Stepwise changes to a minibinder for a Thermoprotei protein kinase

The target was a non-specific serine/threonine protein kinase from Thermoprotei.

Target sequence: MDKLDLEIKIEKLISKGAEANIYLGTFLGYKAVFKKRVPKPYREPEFDLNLRVRRTLNEAKMLYFARKGGIPVPTLFYFDTKETLIIMEFIEGKLLSHCIKEMTVNTLKELFYKAGEIMAKLHLNSIAHGDFTTSNIINTGKELVIIDFGLSKKTSEIEEQAIDMHLLLRSLESTHYDIVNYVKNSVVEGYEDIMGKGYAQKVYERMLEIRRRGRYVKERRKKG

Starting binder sequence: MSDLIAALEESNDKGDPRKVLIMKITKKAYKVLDKSSDDEIEEEYEKLRKEIKELAKAFKKKQ

The two are predicted to dock like this:
Amino acid sequence: MDKLDLEIKIEKLISKGAEANIYLGTFLGYKAVFKKRVPKPYREPEFDLNLRVRRTLNEAKMLYFARKGGIPVPTLFYFDTKETLIIMEFIEGKLLSHCIKEMTVNTLKELFYKAGEIMAKLHLNSIAHGDFTTSNIINTGKELVIIDFGLSKKTSEIEEQAIDMHLLLRSLESTHYDIVNYVKNSVVEGYEDIMGKGYAQKVYERMLEIRRRGRYVKERRKKG
Amino acid sequence: MSDLIAALEESNDKGDPRKVLIMKITKKAYKVLDKSSDDEIEEEYEKLRKEIKELAKAFKKKQ
């Protein structure tokens, strides 16, 4: 697809991740983010390409379904499964992780209540984000926008929903332990107001079980 | 929530050729992703690439 000129201009590498490179640029004159999944030399080339194609398609689908479900996410402009590329809206704002110390307790409670609501709306649409952290939430000043659906999947399993809640709270504990107790209830309240108290309690209890088991630390890989 | 789609729809009546084109591309991408299976999406994706090429060609001709 080298003859098609869509006025794509790559201006800056924003992030060089383990799976994908993220660029800032313009698409038809509009500020855009370009997420390109890169080949992994430790994989067989055909297997690697098929995996990158499938993950690119999955991420594009989850962005679309999240938007269709009313979740604030970047607009997907275009995707190219053969080039393993996603082109999406650039969101003006500041990562929630970078602006927590600048905010009052009351503002933080409001933001984390909204984060809880958004998480619940994702789960109602059978989307588990898989990396729902303060580093993947942009505060625009008017709303919160969720980014990076690279680990997301279609599921209604409570375990996956509890992992999203665990990740949000853990991202606070690693850098801002002093505010966790102030905002934890706000997250749960926002989640309850969308999902209902009974179901939200089940997700919360499962999250506590996950935290006690240290699930992310003790992965068993003895069976092939 | 970004109002980008709403802004693009409003400006579409204003005749900005780039805004019209990006909206057409976005809507076509959404239509492909709305299919029920990955197999259907892959089939429609080949049509999408051809349609985008034709849209780009028509756009350049008008400029």
């Amino acid at each position: 697809m080298d003859k098609l000129d869509l006025e794509i201009k790559i201006e800056k590498l924003i992030s060089k991740g383990a799976e994908a490179n993220i660029y800032l640029g313009t698409f038809l004159g509009y500020k855009a983010v370009f997420k390109k999944r890169v080949p992994k030399p430790y994989r067989e080339p055909e297997f690697d390409l098929n995996l990158r194609v499938r993950r690119t398609l999955n991420e594009a689908k989850m962005l679309y379904f999240a938007r269709k479900g009313g979740i604030p996410v970047p607009t997907l402009f275009y995707f190219d499964t053969k080039e393993t590329l996603i082109i999406m809206e650039f969101i003006e704002g500041k990562l929630l992780s970078h602006c927590i110390k600048e905010m009052t307790v009351n503002t933080l409670k409001e933001l984390f209540y909204k984060a809880g609501e958004i998480m619940a709306k994702l789960h109602l649409n059978s989307i588990a984000h898989g990396d729902f952290t303060t580093s993947n939430i942009i505060n625009t000043g008017k709303e919160l926008v969720i980014i990076d659906f690279g680990l997301s999947k279609k599921t209604s399993e409570i375990e996956e929903q509890a992992i999203d809640m665990h990740l949000l709270l853990r991202s606070l504990e690693s850098t801002h332990y002093d505010i966790v107790n102030y905002v934890k209830n706000s997250v749960v309240e926002g989640y309850e107001d969308i999902m209902g108290k009974g179901y939200a309690q089940k997700v919360y209890e499962r999250m506590l079980e996950i935290r006690r088991r240290g699930r992310y630390v003790k992965e068993r890989r003895k069976k092939g | 929530m970004s109002d980008l789609i709403a802004a693009l729809e409003e400006s579409n009546d204003k005749g900005d050729p780039r805004k019209v084109l990006i909206m057409k591309i976005t809507k076509k991408a959404y239509k492909v992703l709305d299919k029920s299976s990955d197999d259907e999406i892959e089939e429609e994706y080949e049509k999408l690439r051809k349609e985008i090429k034709e849209l780009a060609k028509a756009f350049k001709k008008k400029q």

Every binding outcome here was computed from predicted structures, and nothing was measured.

Step 1 changed the binder from R to H at position 18, L to V at position 21 and A to L at position 29. Relative to the parent (the best design so far, here the starting one), predicted affinity was greatly lowered. All three sat in helix 2. Binder R18 had formed a salt bridge with target E7, whereas the shorter, mostly neutral H18 made a hydrogen bond to it. V21 still touched target L28. L29 reached beyond target F79 to Y78, while binder I25 and L48 lost contact with that tyrosine. Either the missing charge pair or crowding near target Y78 could have contributed. The parent was kept.

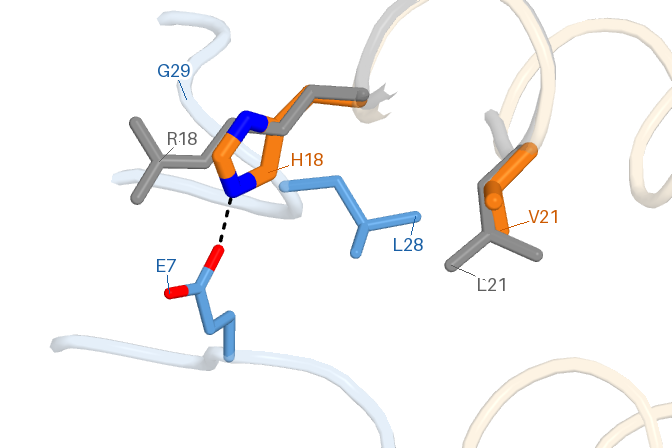
R to H at position 18 and L to V at position 21 near target E7 and L28, with old side chains gray, new ones orange and target residues blue. Throughout, dashed lines are the polar contacts of just the one model drawn; only those that persist from model to model count as bonds in the text.

In step 2, carrying S to Q at position 2, I to Y at position 25 and L to M at position 33, the binder was severely impaired in predicted binding against the parent. Position 2 made no lasting contact either way, and M33 kept the leucine's partners. In helix 2, Y25 lay against target F77 and Y78, where I25 had met F27 and Y78. The binder shifted, and its Y30 lost a hydrogen bond to the backbone of target L76. The bulkier ring may have displaced the helix, though it was not tested alone. Nothing was carried forward.

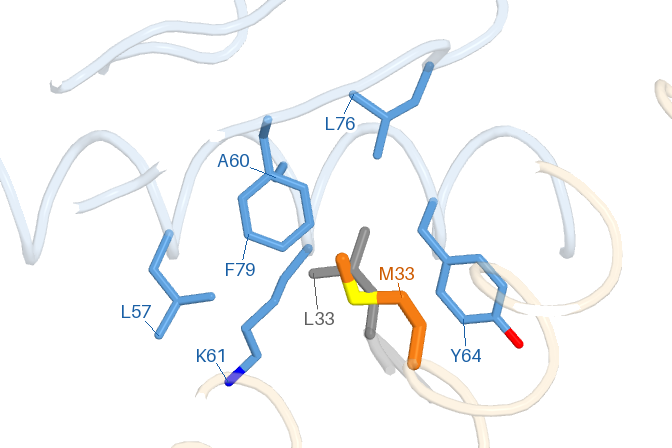
L to M at position 33, with target A60, K61, Y64 and F79.

With R to Q at position 18, D to E at position 34 and E to A at position 46, the step 3 design was expected to be a weaker binder than the parent. Each replacement removed a salt bridge, to target E7, K68 and K82 respectively. Binder Q18 still hydrogen-bonded to target E7, and E34 to target Y64, but A46 had no consistent partner. Reduced charge pairing was a plausible cause, with no way to apportion it here. The parent stayed.

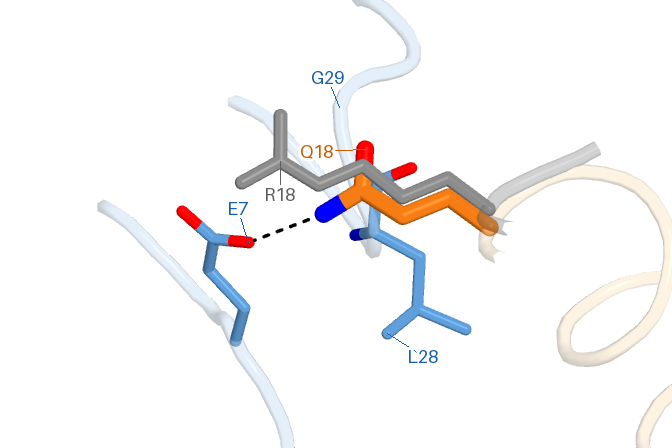
R to Q at position 18, beside target E7 and L28.

The verdict on step 4, E to Q at position 46, was that the variant was predicted to bind about as well as the parent. The neutral amide in helix 3 gave up the salt bridge to target K82, and binder I25 picked up target L6. That salt bridge therefore looked dispensable, which hinted that positions 18 or 34 had mattered more in step 3. The replacement was not kept.

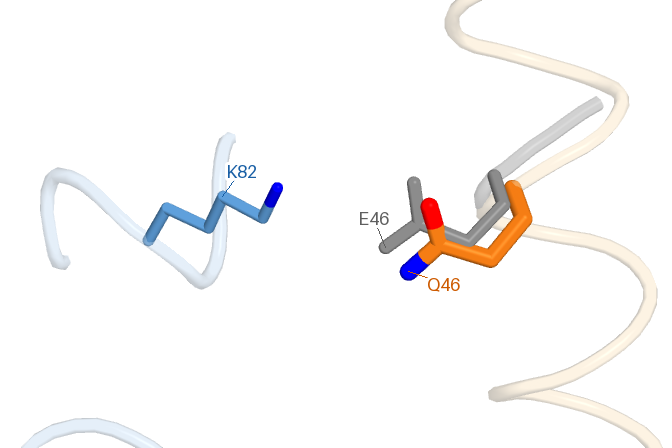
E to Q at position 46, beside target K82.

When the binder carried I to V at position 5, L to V at position 33 and E to Q at position 46 in step 5, its computed affinity fell far below the parent's. It could not be placed reliably on the target, so its new contacts were unknown. In the parent, I5 of helix 1 had rested on target R67 and T75, and L33 had sat among target A60, K61, Y64 and F79. Since Q46 alone had been tolerated, suspicion fell on the valines, which may have been too short to fill those sites. The variant was dropped.

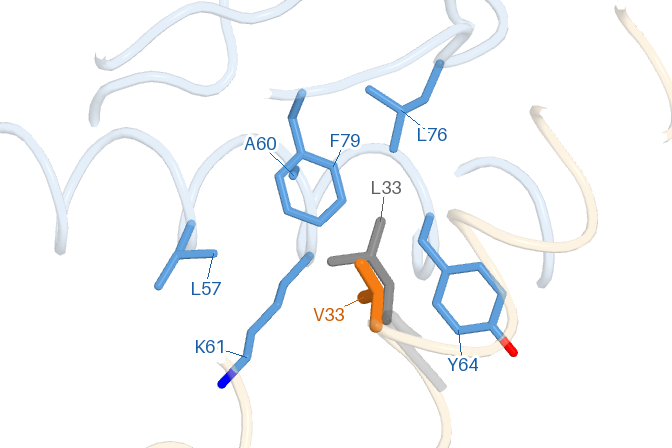
L to V at position 33, among target A60, K61, Y64 and F79.

Step 6 was I to Q at position 52. Relative to the parent, modelled affinity was lowered. From helix 3, binder I52 had touched target L4 and L6. Q52 left both leucines for target Y78, while binder L48 moved from that tyrosine to target F79. A polar amide was probably a poor match for the leucine patch, and I52 was retained.

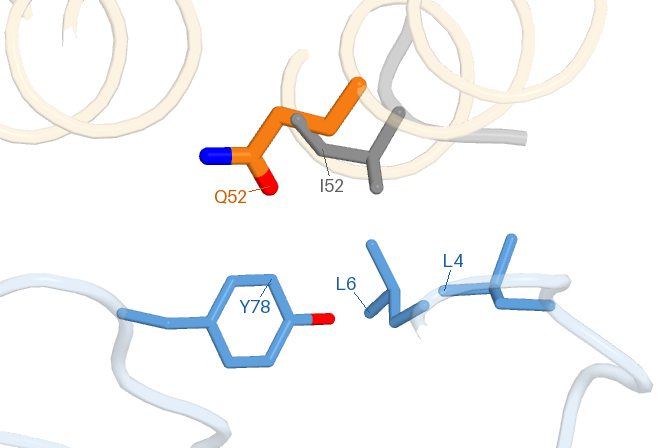
I to Q at position 52, with target L4, L6 and Y78.

Carrying F to L at position 59 in step 7, the binder was impaired in predicted binding relative to the parent. Near the end of helix 3, F59 had only grazed target E7, and L59 just brushed target L28. Binder I52 gained a contact with target Y78. These small differences did not explain the decline. The parent stood.

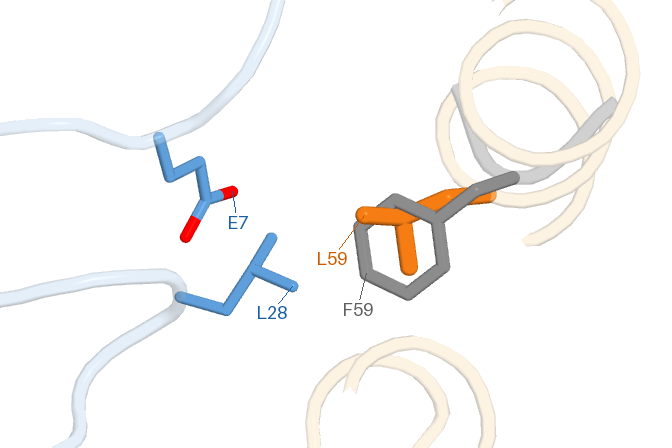
F to L at position 59, near target E7 and L28.

In step 8, with S to I at position 2, L to A at position 4 and L to F at position 33, the design was predicted to be a much weaker binder than the parent. Position 2 again had no regular partner, and trimming binder L4 removed its contacts with target F77 and E89. F33 kept the leucine's neighbours and added target F65, but other parts of helix 2 let go: I25 lost target Y78, A29 lost target F79, and Y30 lost its bond to the target L76 backbone. The larger ring may have propped the helix away, although A4 could also have been responsible. None was adopted.

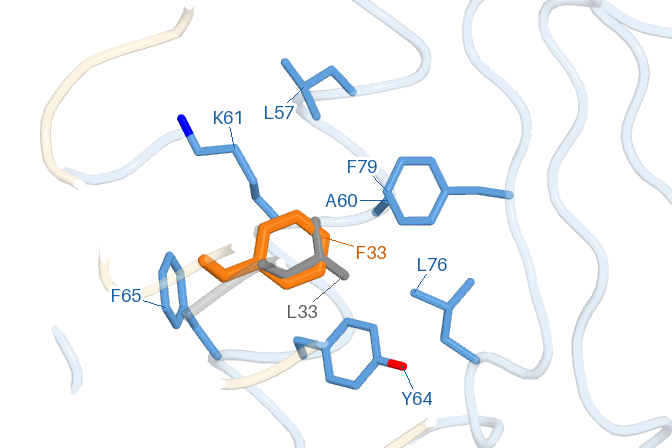
L to F at position 33, with target A60, K61, Y64, F65 and F79.

For step 9, L to W at position 33, the upshot was far worse predicted binding than the parent's. No dependable bound arrangement emerged. This single replacement showed that position 33 was sensitive in its own right, presumably because the indole could not fit where leucine had nestled among target A60, K61, Y64 and F79. Binder L33 was retained.

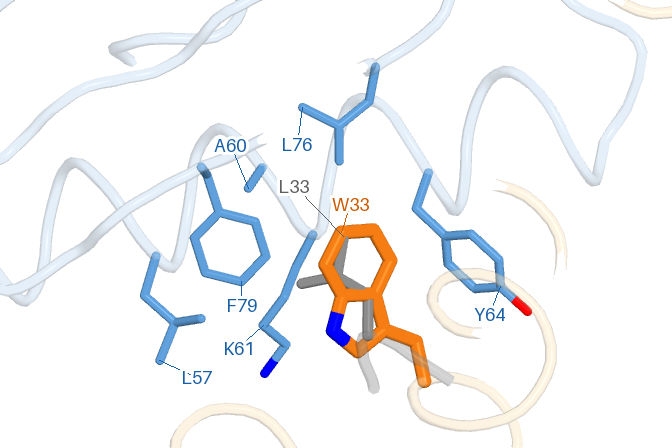
L to W at position 33, among target A60, K61, Y64 and F79.

Once the binder carried L to Y at position 33, E to G at position 42 and K to A at position 53 in step 10, its expected affinity dropped steeply from the parent's. Its placement was again uncertain. In helix 3 of the parent, E42 had skimmed target T81 and K53 had leaned on target L4. Another large ring at position 33 was a likely cause given step 9, though glycine could also have loosened the helix. The parent was unchanged.

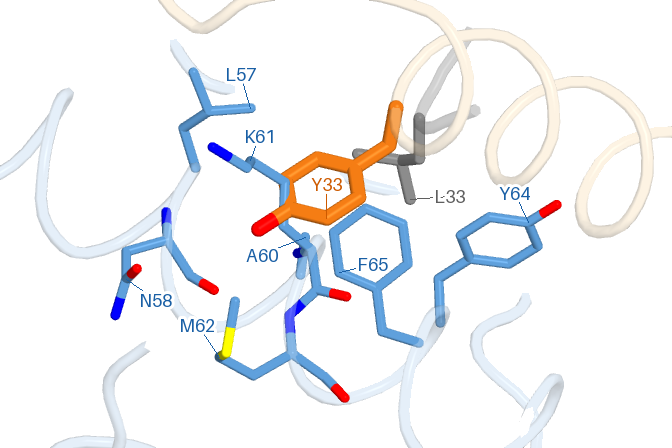
L to Y at position 33, with the variant laid onto the earlier design's pose near target A60, K61, Y64 and F65.

Step 11 introduced M to F at position 1. Against the parent, predicted affinity was neither appreciably raised nor lowered. Binder M1, ahead of helix 1, had touched target P72, whereas F1 found no stable partner. That terminal contact apparently contributed little, and the replacement was not carried on.

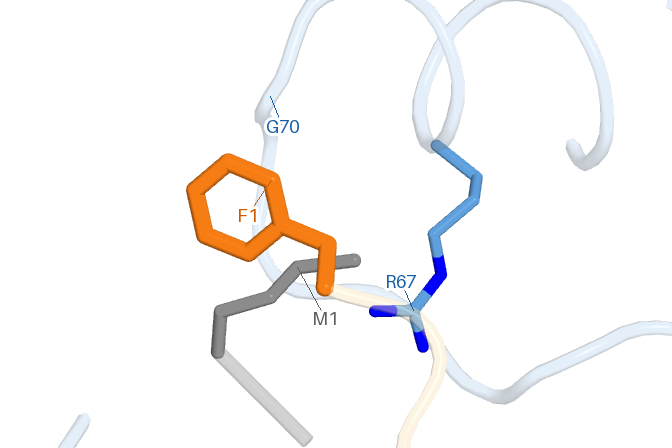
M to F at position 1, with the old binder laid onto the new pose near target R67 and G70.

Carrying T to M at position 26, K to I at position 53 and F to S at position 59, the step 12 binder was essentially unchanged from the parent in computed binding. In helix 2, M26 settled on target F77, which T26 had scarcely reached. I53 kept the contact with target L4, suggesting that it did not require a charge. S59 made no persistent contact. Binder F59 was thus lost without the penalty of step 7, perhaps because the other replacements compensated. The parent was kept.

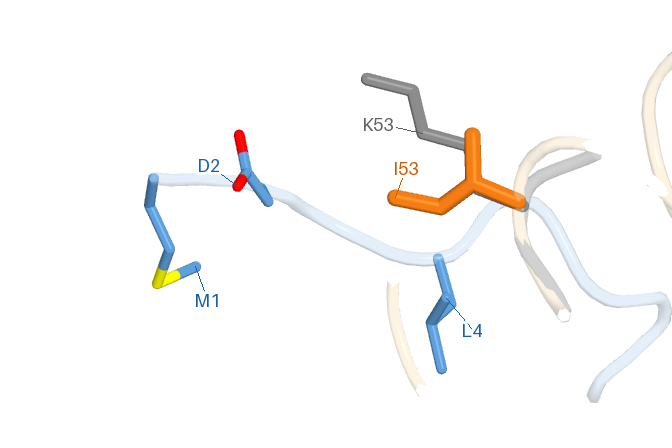
K to I at position 53, near target M1, D2 and L4.

With K to Q at position 19, L to Y at position 21 and L to R at position 48, step 13 gave what was modelled as a far weaker binder than the parent. Binder K19 and L21 had lain against target Y30 and L28 respectively, and their replacements made only glancing contact. In helix 3, R48 lost the leucine's hold on target Y78 and found no other. Packing thinned at every changed site, so no single replacement could be blamed. All were discarded.

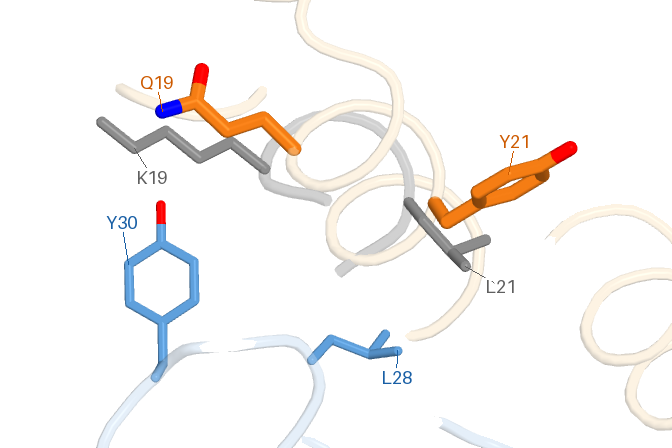
K to Q at position 19 and L to Y at position 21, beside target L28 and Y30.

Step 14, A to Y at position 56, came down to this: the variant was predicted to bind better than the parent. The small A56 in helix 3 had hardly reached target D5 and L6. Y56 spread over target L6, E7 and L28 and hydrogen-bonded to E7. Tyrosine seemed to suit this mixed surface, offering a ring to the leucines and a polar group to the glutamate. The gain came even though binder K60 lost its salt bridge to target D5. This variant became the parent.

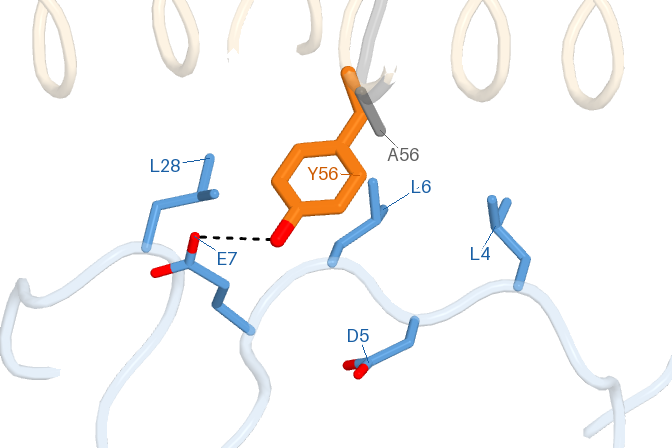
A to Y at position 56, with target D5, L6, E7 and L28.

When step 15 added A to T at position 29, L to Y at position 48 and I to V at position 52, predicted affinity rose above that of the new parent. Binder A29 had rested on target F79; T29 also touched target L76 and F77 and hydrogen-bonded to the F77 backbone. Y48 preserved the leucine's contacts with target Y78 and F79 and added a hydrogen bond to the F79 backbone. V52, still nonpolar, stayed on target L6 and Y78. Bonding to this strand's backbone while covering its aromatic side chains plausibly helped, but no replacement was isolated. All three joined Y56 in the parent.

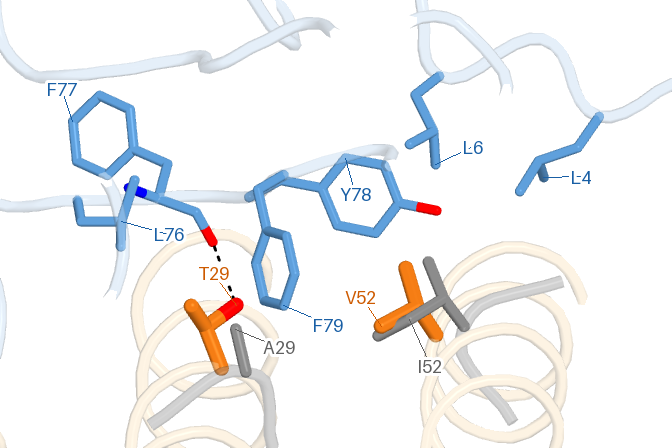
A to T at position 29 and I to V at position 52, with target L6, L76, F77, Y78 and F79.

Step 16 combined L to W at position 33, D to Y at position 34 and Y to F at position 48. Relative to the parent, computed affinity was sharply lowered, and no trustworthy placement was found. W33 had already been damaging alone and may have sufficed here. In addition, binder Y34 lacked the charge that had paired D34 with target K68, and F48 lacked the hydroxyl for bonding to the target F79 backbone. The parent stayed.

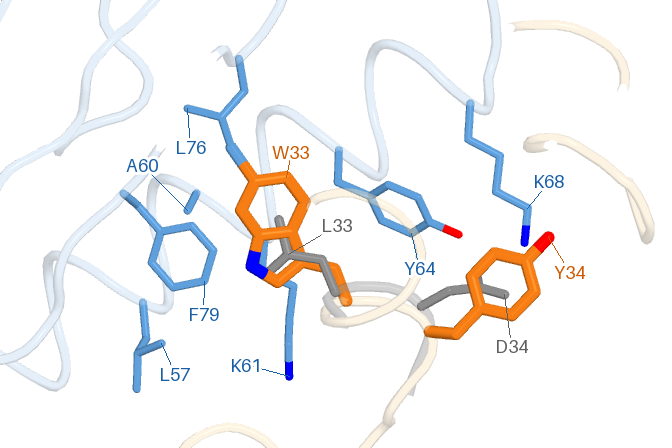
L to W at position 33 and D to Y at position 34, near target K61, Y64, K68 and F79.

Carrying I to E at position 25 in step 17, the binder was heavily impaired in predicted binding compared with the parent. Binder I25 had sat against target Y78, whereas E25 touched target L28. The binder moved on the target, its L4 leaving target Y64, R67 and K68 for F77. A carboxylate was probably costly to bury on this hydrophobic surface. Since the tyrosine in step 2 had also accompanied a shift, the site seemed to prefer a compact nonpolar side chain. I25 was retained.

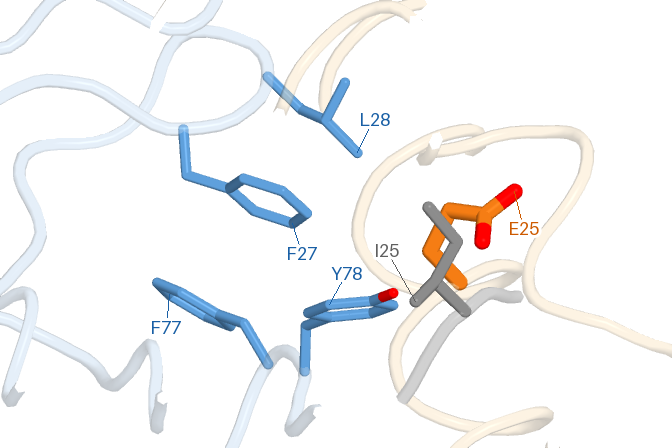
I to E at position 25, with target F27, L28, F77 and Y78.

The best design overall came from step 15. It carried T29, Y48, V52 and Y56, had a confidently modelled interface, and was predicted to bind far better than the starting binder.

Final binder sequence: MSDLIAALEESNDKGDPRKVLIMKITKKTYKVLDKSSDDEIEEEYEKYRKEVKELYKAFKKKQ

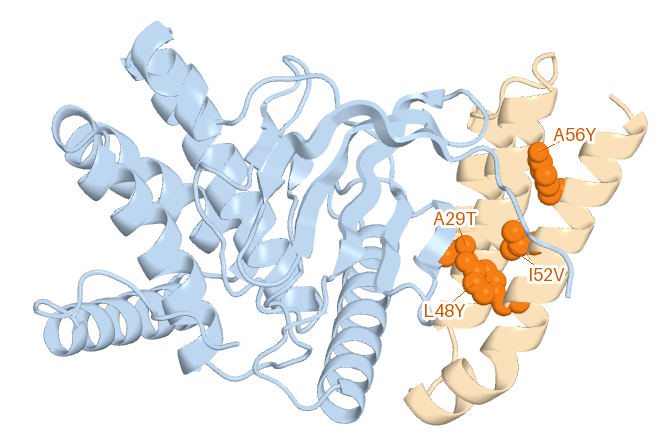
The whole final complex, with the target pale blue, the binder pale orange and the side chains that differ from the start as orange spheres.

Taken together, the predictions favored a binder whose helices 2 and 3 covered the target's aromatic strand, F77 to F79, and the hydrophobic patches beside it. Binder L21, I22, I25, L33 and V52 supplied aliphatic packing, with single replacements supporting isoleucine at 25, leucine at 33 and a nonpolar residue at 52. Both improvements included side chains that could pack and hydrogen-bond at once: Y56 at target L6, E7 and L28, and, tested only together with V52, T29 and Y48 along the strand backbone, where binder Y45 also bonded. The best design kept a positive R18 facing target E7 and negative D34 and D38 facing target K68 and K61, although their individual worth was not established.

Binder positions 1 and 46 tolerated the single replacements tried. The predictions disfavored a negative charge at 25, a polar amide at 52 and, for unclear reasons, leucine at 59. They most consistently disfavored replacing binder L33: every variant that did so fared far worse, though only tryptophan was tested alone.